# Mutating a minibinder along a strand edge of a Halogeometricum protein

A histidine sat in a loop just past the end of a β-strand on the target, an HTH DNA binding domain-containing protein from Halogeometricum. An 88-residue minibinder was modelled against this site. All structures and changes in binding were computed, and none was confirmed by measurement.

Target: MTSIATLRADAADFLLGSTFRAVPSLSVEVPPVVAHGPDSPFPFLVTTGADPECVAAAFADDDSVREATRLSPVDDGGLFRVSWSETVELVLGSLVRTDATVLSVRGVDAEWRFRVLAPDRNCLGVTFDFLADHGVEVELDGIRRLDADATARSFGLSEGQRDALLTGLEHGLYEVPRGTDTCELADEFGITHQALSERLRRAHGTLVENALASGSRVFN

Starting binder: SRYYRRLAEELREILEEIKEEIEEYAEEFDTLEEFYDNLEDYEEELKEEFEEKYGVSILAVTKDGNRIIVLAEDEYGVSGLIIFEINL

Folding the sequences together gives this model.
Amino acid sequence: MTSIATLRADAADFLLGSTFRAVPSLSVEVPPVVAHGPDSPFPFLVTTGADPECVAAAFADDDSVREATRLSPVDDGGLFRVSWSETVELVLGSLVRTDATVLSVRGVDAEWRFRVLAPDRNCLGVTFDFLADHGVEVELDGIRRLDADATARSFGLSEGQRDALLTGLEHGLYEVPRGTDTCELADEFGITHQALSERLRRAHGTLVENALASGSRVFN
Amino acid sequence: SRYYRRLAEELREILEEIKEEIEEYAEEFDTLEEFYDNLEDYEEELKEEFEEKYGVSILAVTKDGNRIIVLAEDEYGVSGLIIFEINL
């Protein structure tokens, strides 16, 4: 069952502990990397909340960092290429070898937060056991299923509305030029095209209201 | 299935498209140096295209030797990075 898990770890136990102490205002993001070629795990950091020169100096004094190079300015911060110490590379390597997909890794206030997409429960357990064996205490903040029914209910959609939207999407109703129309789709559902059209309009209204008009509370 | 795609998978596909467009642009040049001399101007065009087409913000297009590094962020605040070689 596919899920999103939110995990936390103290930077002192993981990586960049001394950097966060030296630069308390620092925020770090570790974007997922699509590599076409050999590379180390998590070699890039995006920093904000501090002068990149100060951040670079802090990296140079951090035992978790073997080398760091500033590659580019990014807004008020920087993009850095980092090689990690051997111990840290081993720990990070375990994260990339799982079947779990790392969606985000963020460090703020000397705390690392991970969001991971897990295809099943076992892949997280193996990773947690490995991290604990290396002194990284990871706390599970939460786990949320991403099946279609749970997603539809979070938008306020009924099962019938969800089925109509997804079937329409599959048959090209929302393409330009469209691959089907409501008359054809209604025949497949065994209802009148007026009934299907009304169901779709209510579903669209519910999505727009909950995803867009209700602000950012739905998904960010 | 396309109905139940993972969040990261969509941005990953867009990053691959960015890679392909940069690779196509690089073919217009005979040398890496010539390509890099023109990359900064092309970067702005690329940023506008992907913002309009996908709502994706290209935050950086940078070079590291013969490799291109692209950092992008989607409209939901999910970021990702793609790295690839240019061989001319």

That histidine, H36, met E16 and K19 of the binder's first helix. The binder's third strand paired with the target backbone at P32, V34 and H36, while binder L59, I69, L71 and L81 covered a hydrophobic patch including target P31, F44, V46 and V74. Each variant was compared with the parent, the best design up to that point.

## A60→K + R67→H + L71→Y

The model said these mutations weakened the interface. K60 gained a salt bridge to target D75, but H67 lost arginine's bridge to D39. Y71 lay against target E29 and P31, giving up leucine's contacts with V46 and V74. The pose shifted, and the lost packing may have outweighed the new charge pair.

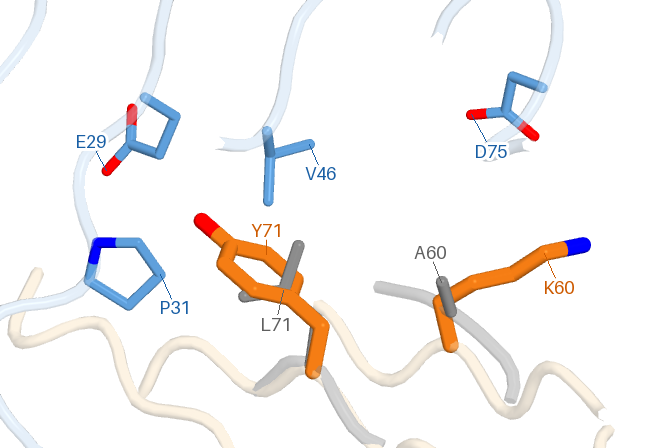
L71→Y and A60→K near target E29, P31, V46 and D75, with old side chains gray, new ones orange and target residues blue. Dashes in these pictures mark polar contacts in a single prediction; the text goes by what most predictions agree on, which may be fewer bonds.

## Y4→E

Relative to the parent, Y4→E seemed to leave predicted complex formation unaffected. The helical tyrosine had no lasting contact, whereas glutamate rested on target L117 without a charged partner. In the shifted pose, helix contacts were gained while L59 and I69 left the hydrophobic patch.

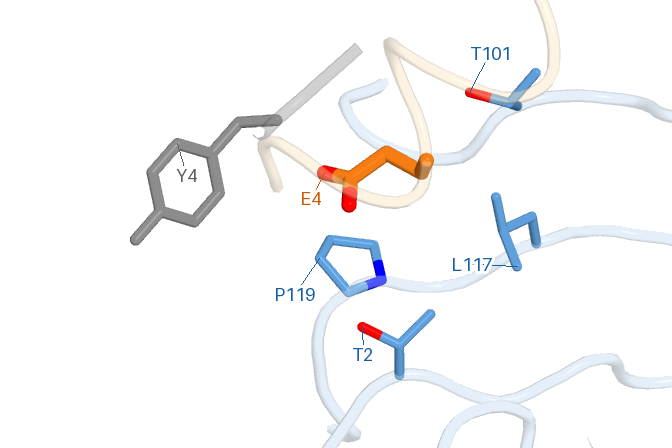
Y4→E near target T101, L117 and P119.

## A8→Q

A8→Q brought no predicted change. Glutamine reached from the helix to target V33 and T101 and hydrogen-bonded to the V102 backbone, none of which alanine had done. The binder adopted a different pose, however, so these were not simple additions to the old interface.

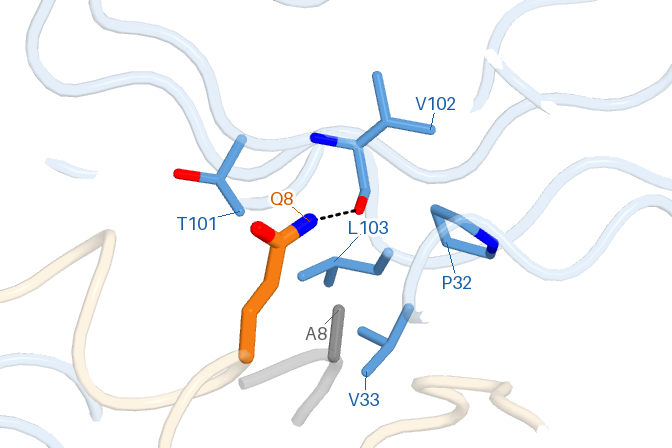
A8→Q beside target V33, T101 and V102.

## L7→R + R12→K + D64→S

In the model, this combination greatly weakened the interface. The binder could not be placed reliably, so only the old contacts offered clues: L7 had none, R12 lay on target V34, and D64, on the first strand, paired with target R81. Serine could not replace that charge.

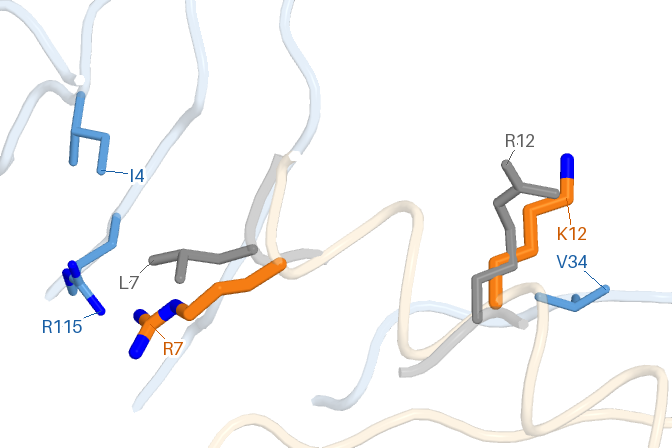
R12→K and L7→R with target I4, V34 and R115.

## Y4→M

Y4→M appeared neither to favor nor to disfavor the modelled complex. The pose shifted, but methionine only grazed target R115, offering little more than tyrosine had.

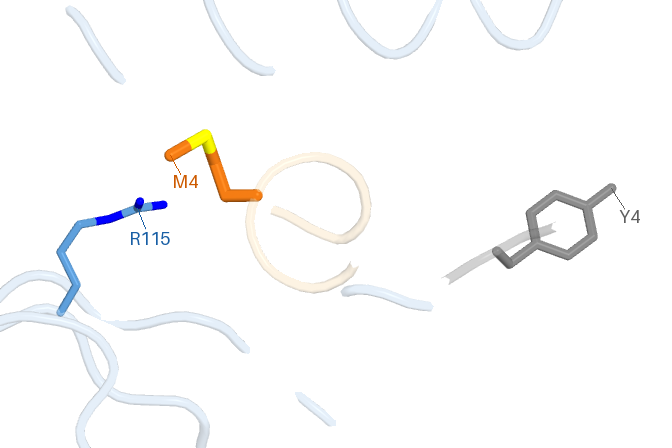
Y4→M near target R115.

## A60→F + L71→M + S79→F

This variant was predicted to be level with the parent. In a different pose, F60 covered target V46 and V74, and M71 retained P31 and V46. F79 traded serine's hydrogen bond to target E29 for packing on E29 and P31, and its backbone bonded to V33 and L103. The added hydrophobic bulk seemed to rearrange the interface without net benefit.

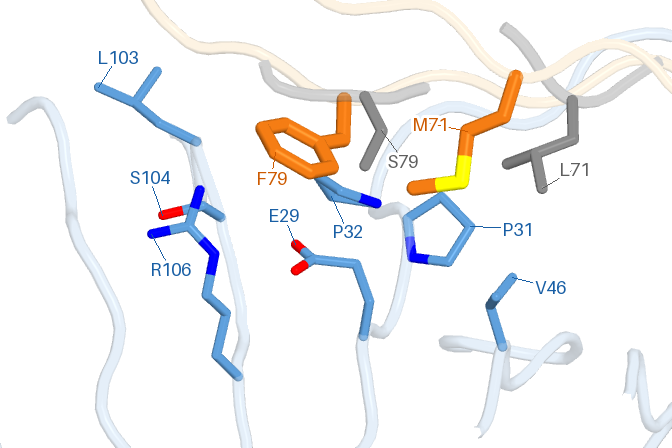
S79→F and L71→M among target E29, P31, V46 and L103.

## R2→D + A8→R + D64→S

The model had these mutations weakening the interface severely, and it found no trustworthy pose. Neither R2 nor A8 had held the target in the parent. D64→S had now appeared in both variants that could not be placed, casting suspicion on the loss of the bridge to target R81, although it was never tested alone.

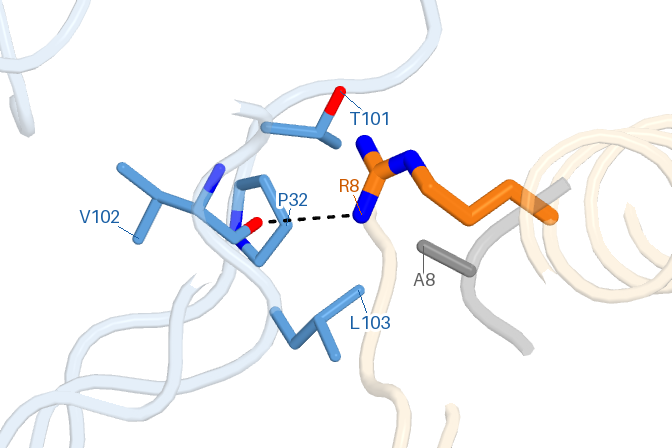
A8→R with target P32, T101, V102 and L103.

## R2→N + Y4→E + A8→Q

Against the parent, this trio was predicted to favor complex formation strongly, and it became the new parent. E4 now packed against target L103 and formed a salt bridge with R115, while Q8 lay on V33 and bonded to the V102 backbone. As the pose shifted, binder R12 bonded to the V34 backbone and T62 met target L71.

Y4→E and A8→Q had each been neutral alone, so they may have anchored the helix cooperatively. N2, like the arginine before it, made no lasting contact, but its contribution could not be separated out.

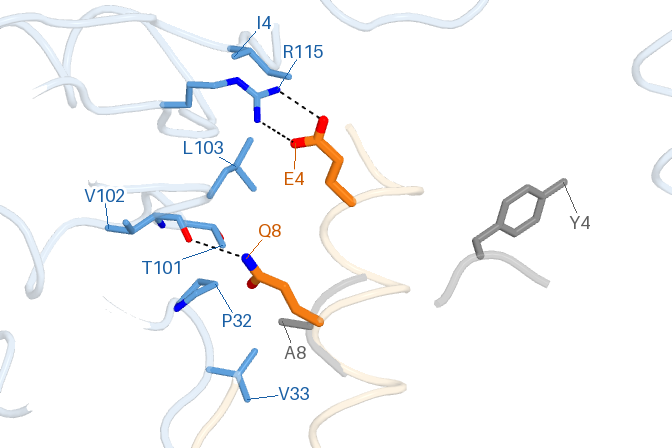
Y4→E and A8→Q facing target V33, V102, L103 and R115.

## S57→K

S57→K was a predicted improvement and was carried forward. Neither serine nor lysine at this first-strand position held a target residue, so the contacts did not explain the gain.

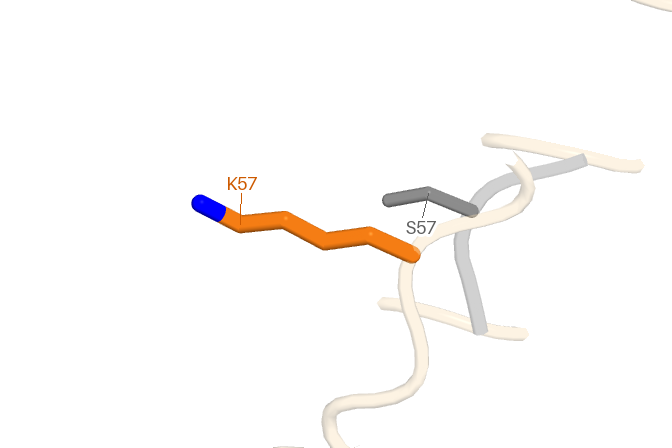
S57→K, with no target residue close enough to be drawn.

## S79→K

The model said S79→K strengthened the interface, and it too entered the parent. On the third strand, serine's hydrogen bond to target E29 became a salt bridge, and lysine's aliphatic stem lay across E29, P31 and V46. Binder L71 also reached target L79, although binder Y3 and R5 lost their contacts with F219 and T101. Lysine plausibly suited a spot where an acid bordered hydrophobic surface, since serine lacked its reach and phenylalanine its charge.

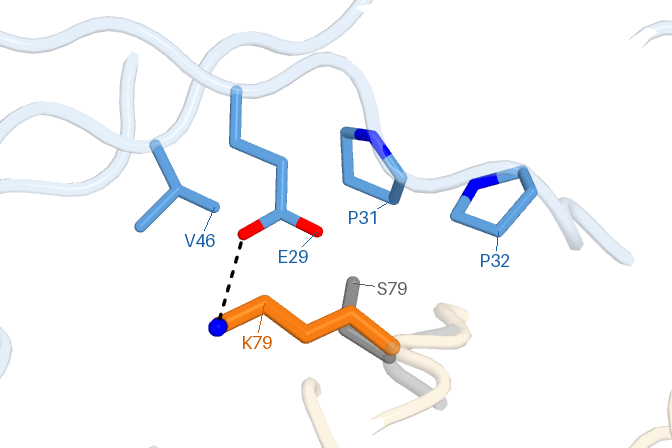
S79→K against target E29, P31 and V46.

## L7→F + L59→M + I82→V

Relative to the parent, these mutations seemed to disfavor the computed complex. F7 stayed off the target, as leucine had, and M59 preserved the contact with V74. The smaller V82 sat on target V34 instead of A35 and H36. The pose shifted and Q8 lost both V33 and V102, though no single mutation could be blamed.

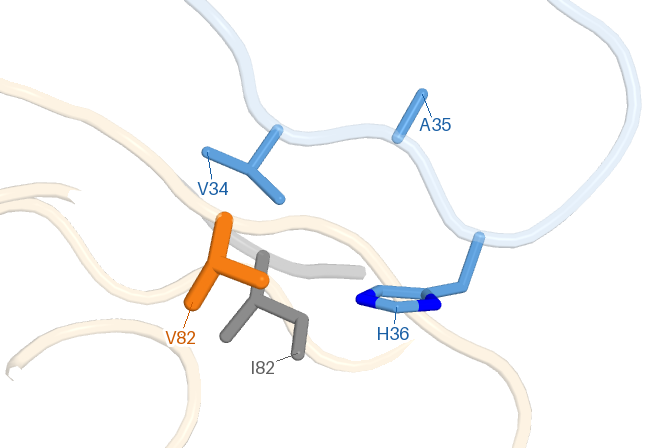
I82→V beside target V34, A35 and H36.

## L11→T

L11→T was a predicted step back. Leucine had packed from the helix onto target V33, and the shorter, more polar threonine did not. Binder Q8 and R12 also left V33 as the pose moved, suggesting that leucine helped seat the helix there.

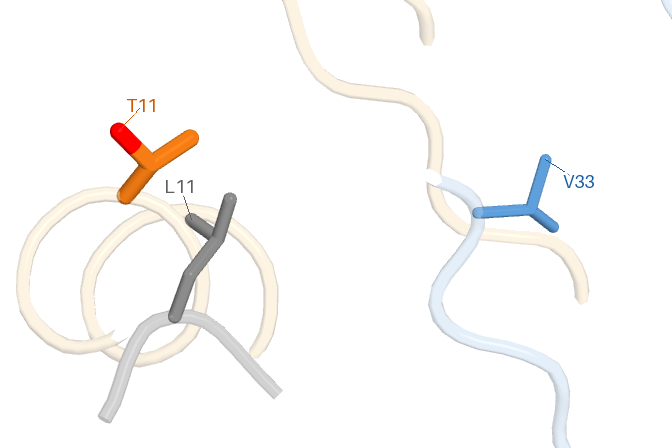
L11→T near target V33.

## K19→E

According to the model, K19→E weakened the interface. Lysine had rested on target H36, whereas glutamate made no stable contact, perhaps because it was shorter or was repelled by nearby binder E16. The pose shifted, again detaching Q8 and L11.

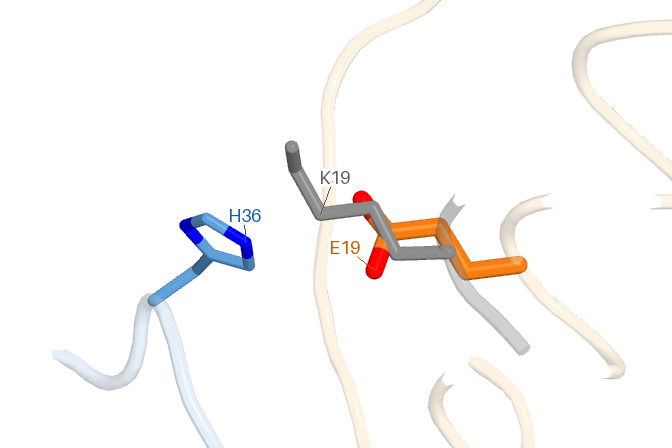
K19→E near target H36.

## E4→Q + R5→Q + L7→E

Complex formation was predicted to be less favorable with these mutations. The uncharged Q4 lost the bridge to target R115 and only brushed L103. Q5 gave up arginine's marginal contacts with T101 and L117, and position 7 remained unengaged. The missing bridge was a likely contributor, though Q8 and L11 also lost their hold.

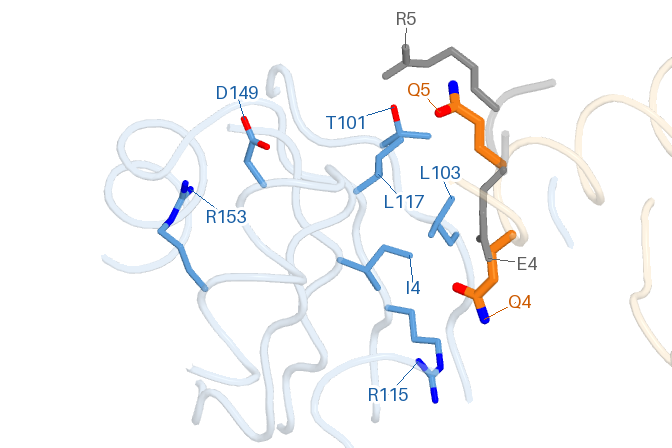
E4→Q and R5→Q near target T101, L103, R115 and L117.

## N2→L + R6→K + L81→A

This variant fell far below the parent in the prediction. L2 packed on target L146, which asparagine had only skimmed, and position 6 stayed clear. A81 lost leucine's packing on target F44 and L79, and its backbone partners slipped from V33 and A35 to P32 and V34. Removing that central side chain was the likeliest cause, though it was not isolated.

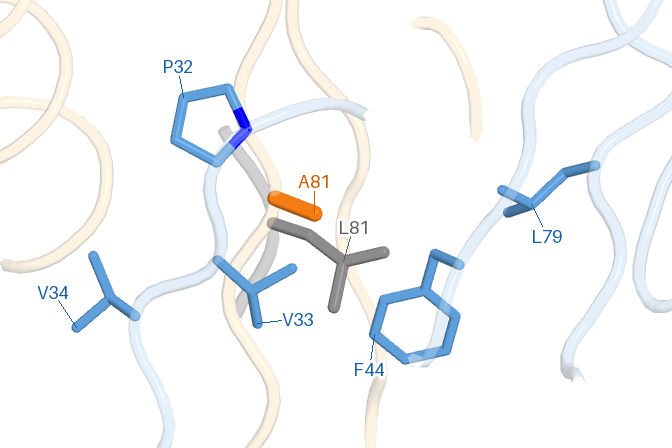
L81→A with target P32, V33, V34, F44 and L79.

## E4→D

The model indicated a weaker interface with E4→D. Aspartate kept the bridge to target R115 but, one methylene shorter, lost the packing on L103. Q8 and L11 came away as well, suggesting that the helix needed glutamate's length along with its charge.

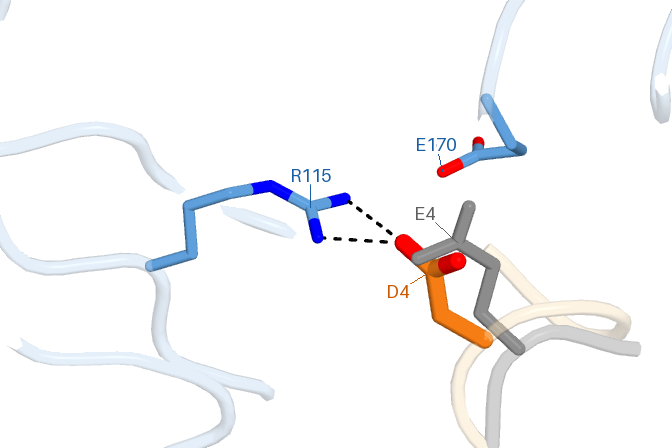
E4→D near target R115 and E170.

## S1→G

Compared with the parent, S1→G appeared to disfavor the modelled complex. Neither terminal residue held the target, so local contacts gave no explanation. The pose shifted and Q8 and L11 detached once more. That recurring loss might therefore have reflected a delicately balanced pose as much as the chemistry of any one mutation.

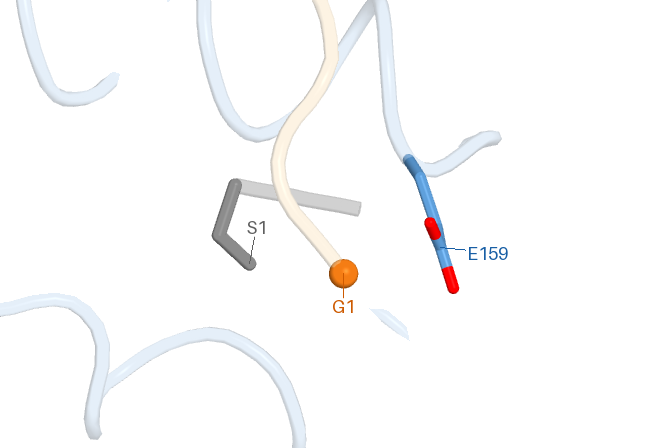
S1→G near target E159.

## What the target wanted from a binder

The best design carried R2→N + Y4→E + A8→Q + S57→K + S79→K. It was predicted to bind far better than the starting design, with a confidently modelled interface.

Final binder: SNYERRLQEELREILEEIKEEIEEYAEEFDTLEEFYDNLEDYEEELKEEFEEKYGVKILAVTKDGNRIIVLAEDEYGVKGLIIFEINL

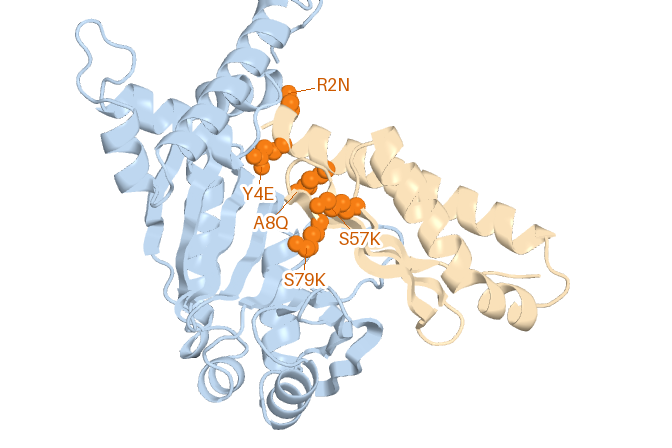
The whole final complex, with the target pale blue, the binder pale orange and the mutated side chains as orange spheres.

The predictions favored a binder strand, residues 81 to 83, paired with the target backbone at V33 and A35. Beside it they favored leucine-sized hydrophobic side chains, with binder L81 and I69 on target F44, and binder L71 and L59 over the V46 and V74 patch. Long or charged residues lined the rim: binder K79 for target E29 and, less certainly, D64 for R81.

Along the helix, the models preferred glutamate at 4 for target R115 and L103, together with glutamine at 8 for the V102 backbone. Leucine at 11 covered V33, and lysine at 19 lay on H36. K57 helped for reasons the contacts did not reveal.

The predictions argued against shortening E4 or L11, reversing the charge of K19, and placing glycine first. Variants that removed the charge at 4 or 64, truncated L81 or put tyrosine at 71 also fared worse, although each carried other mutations too.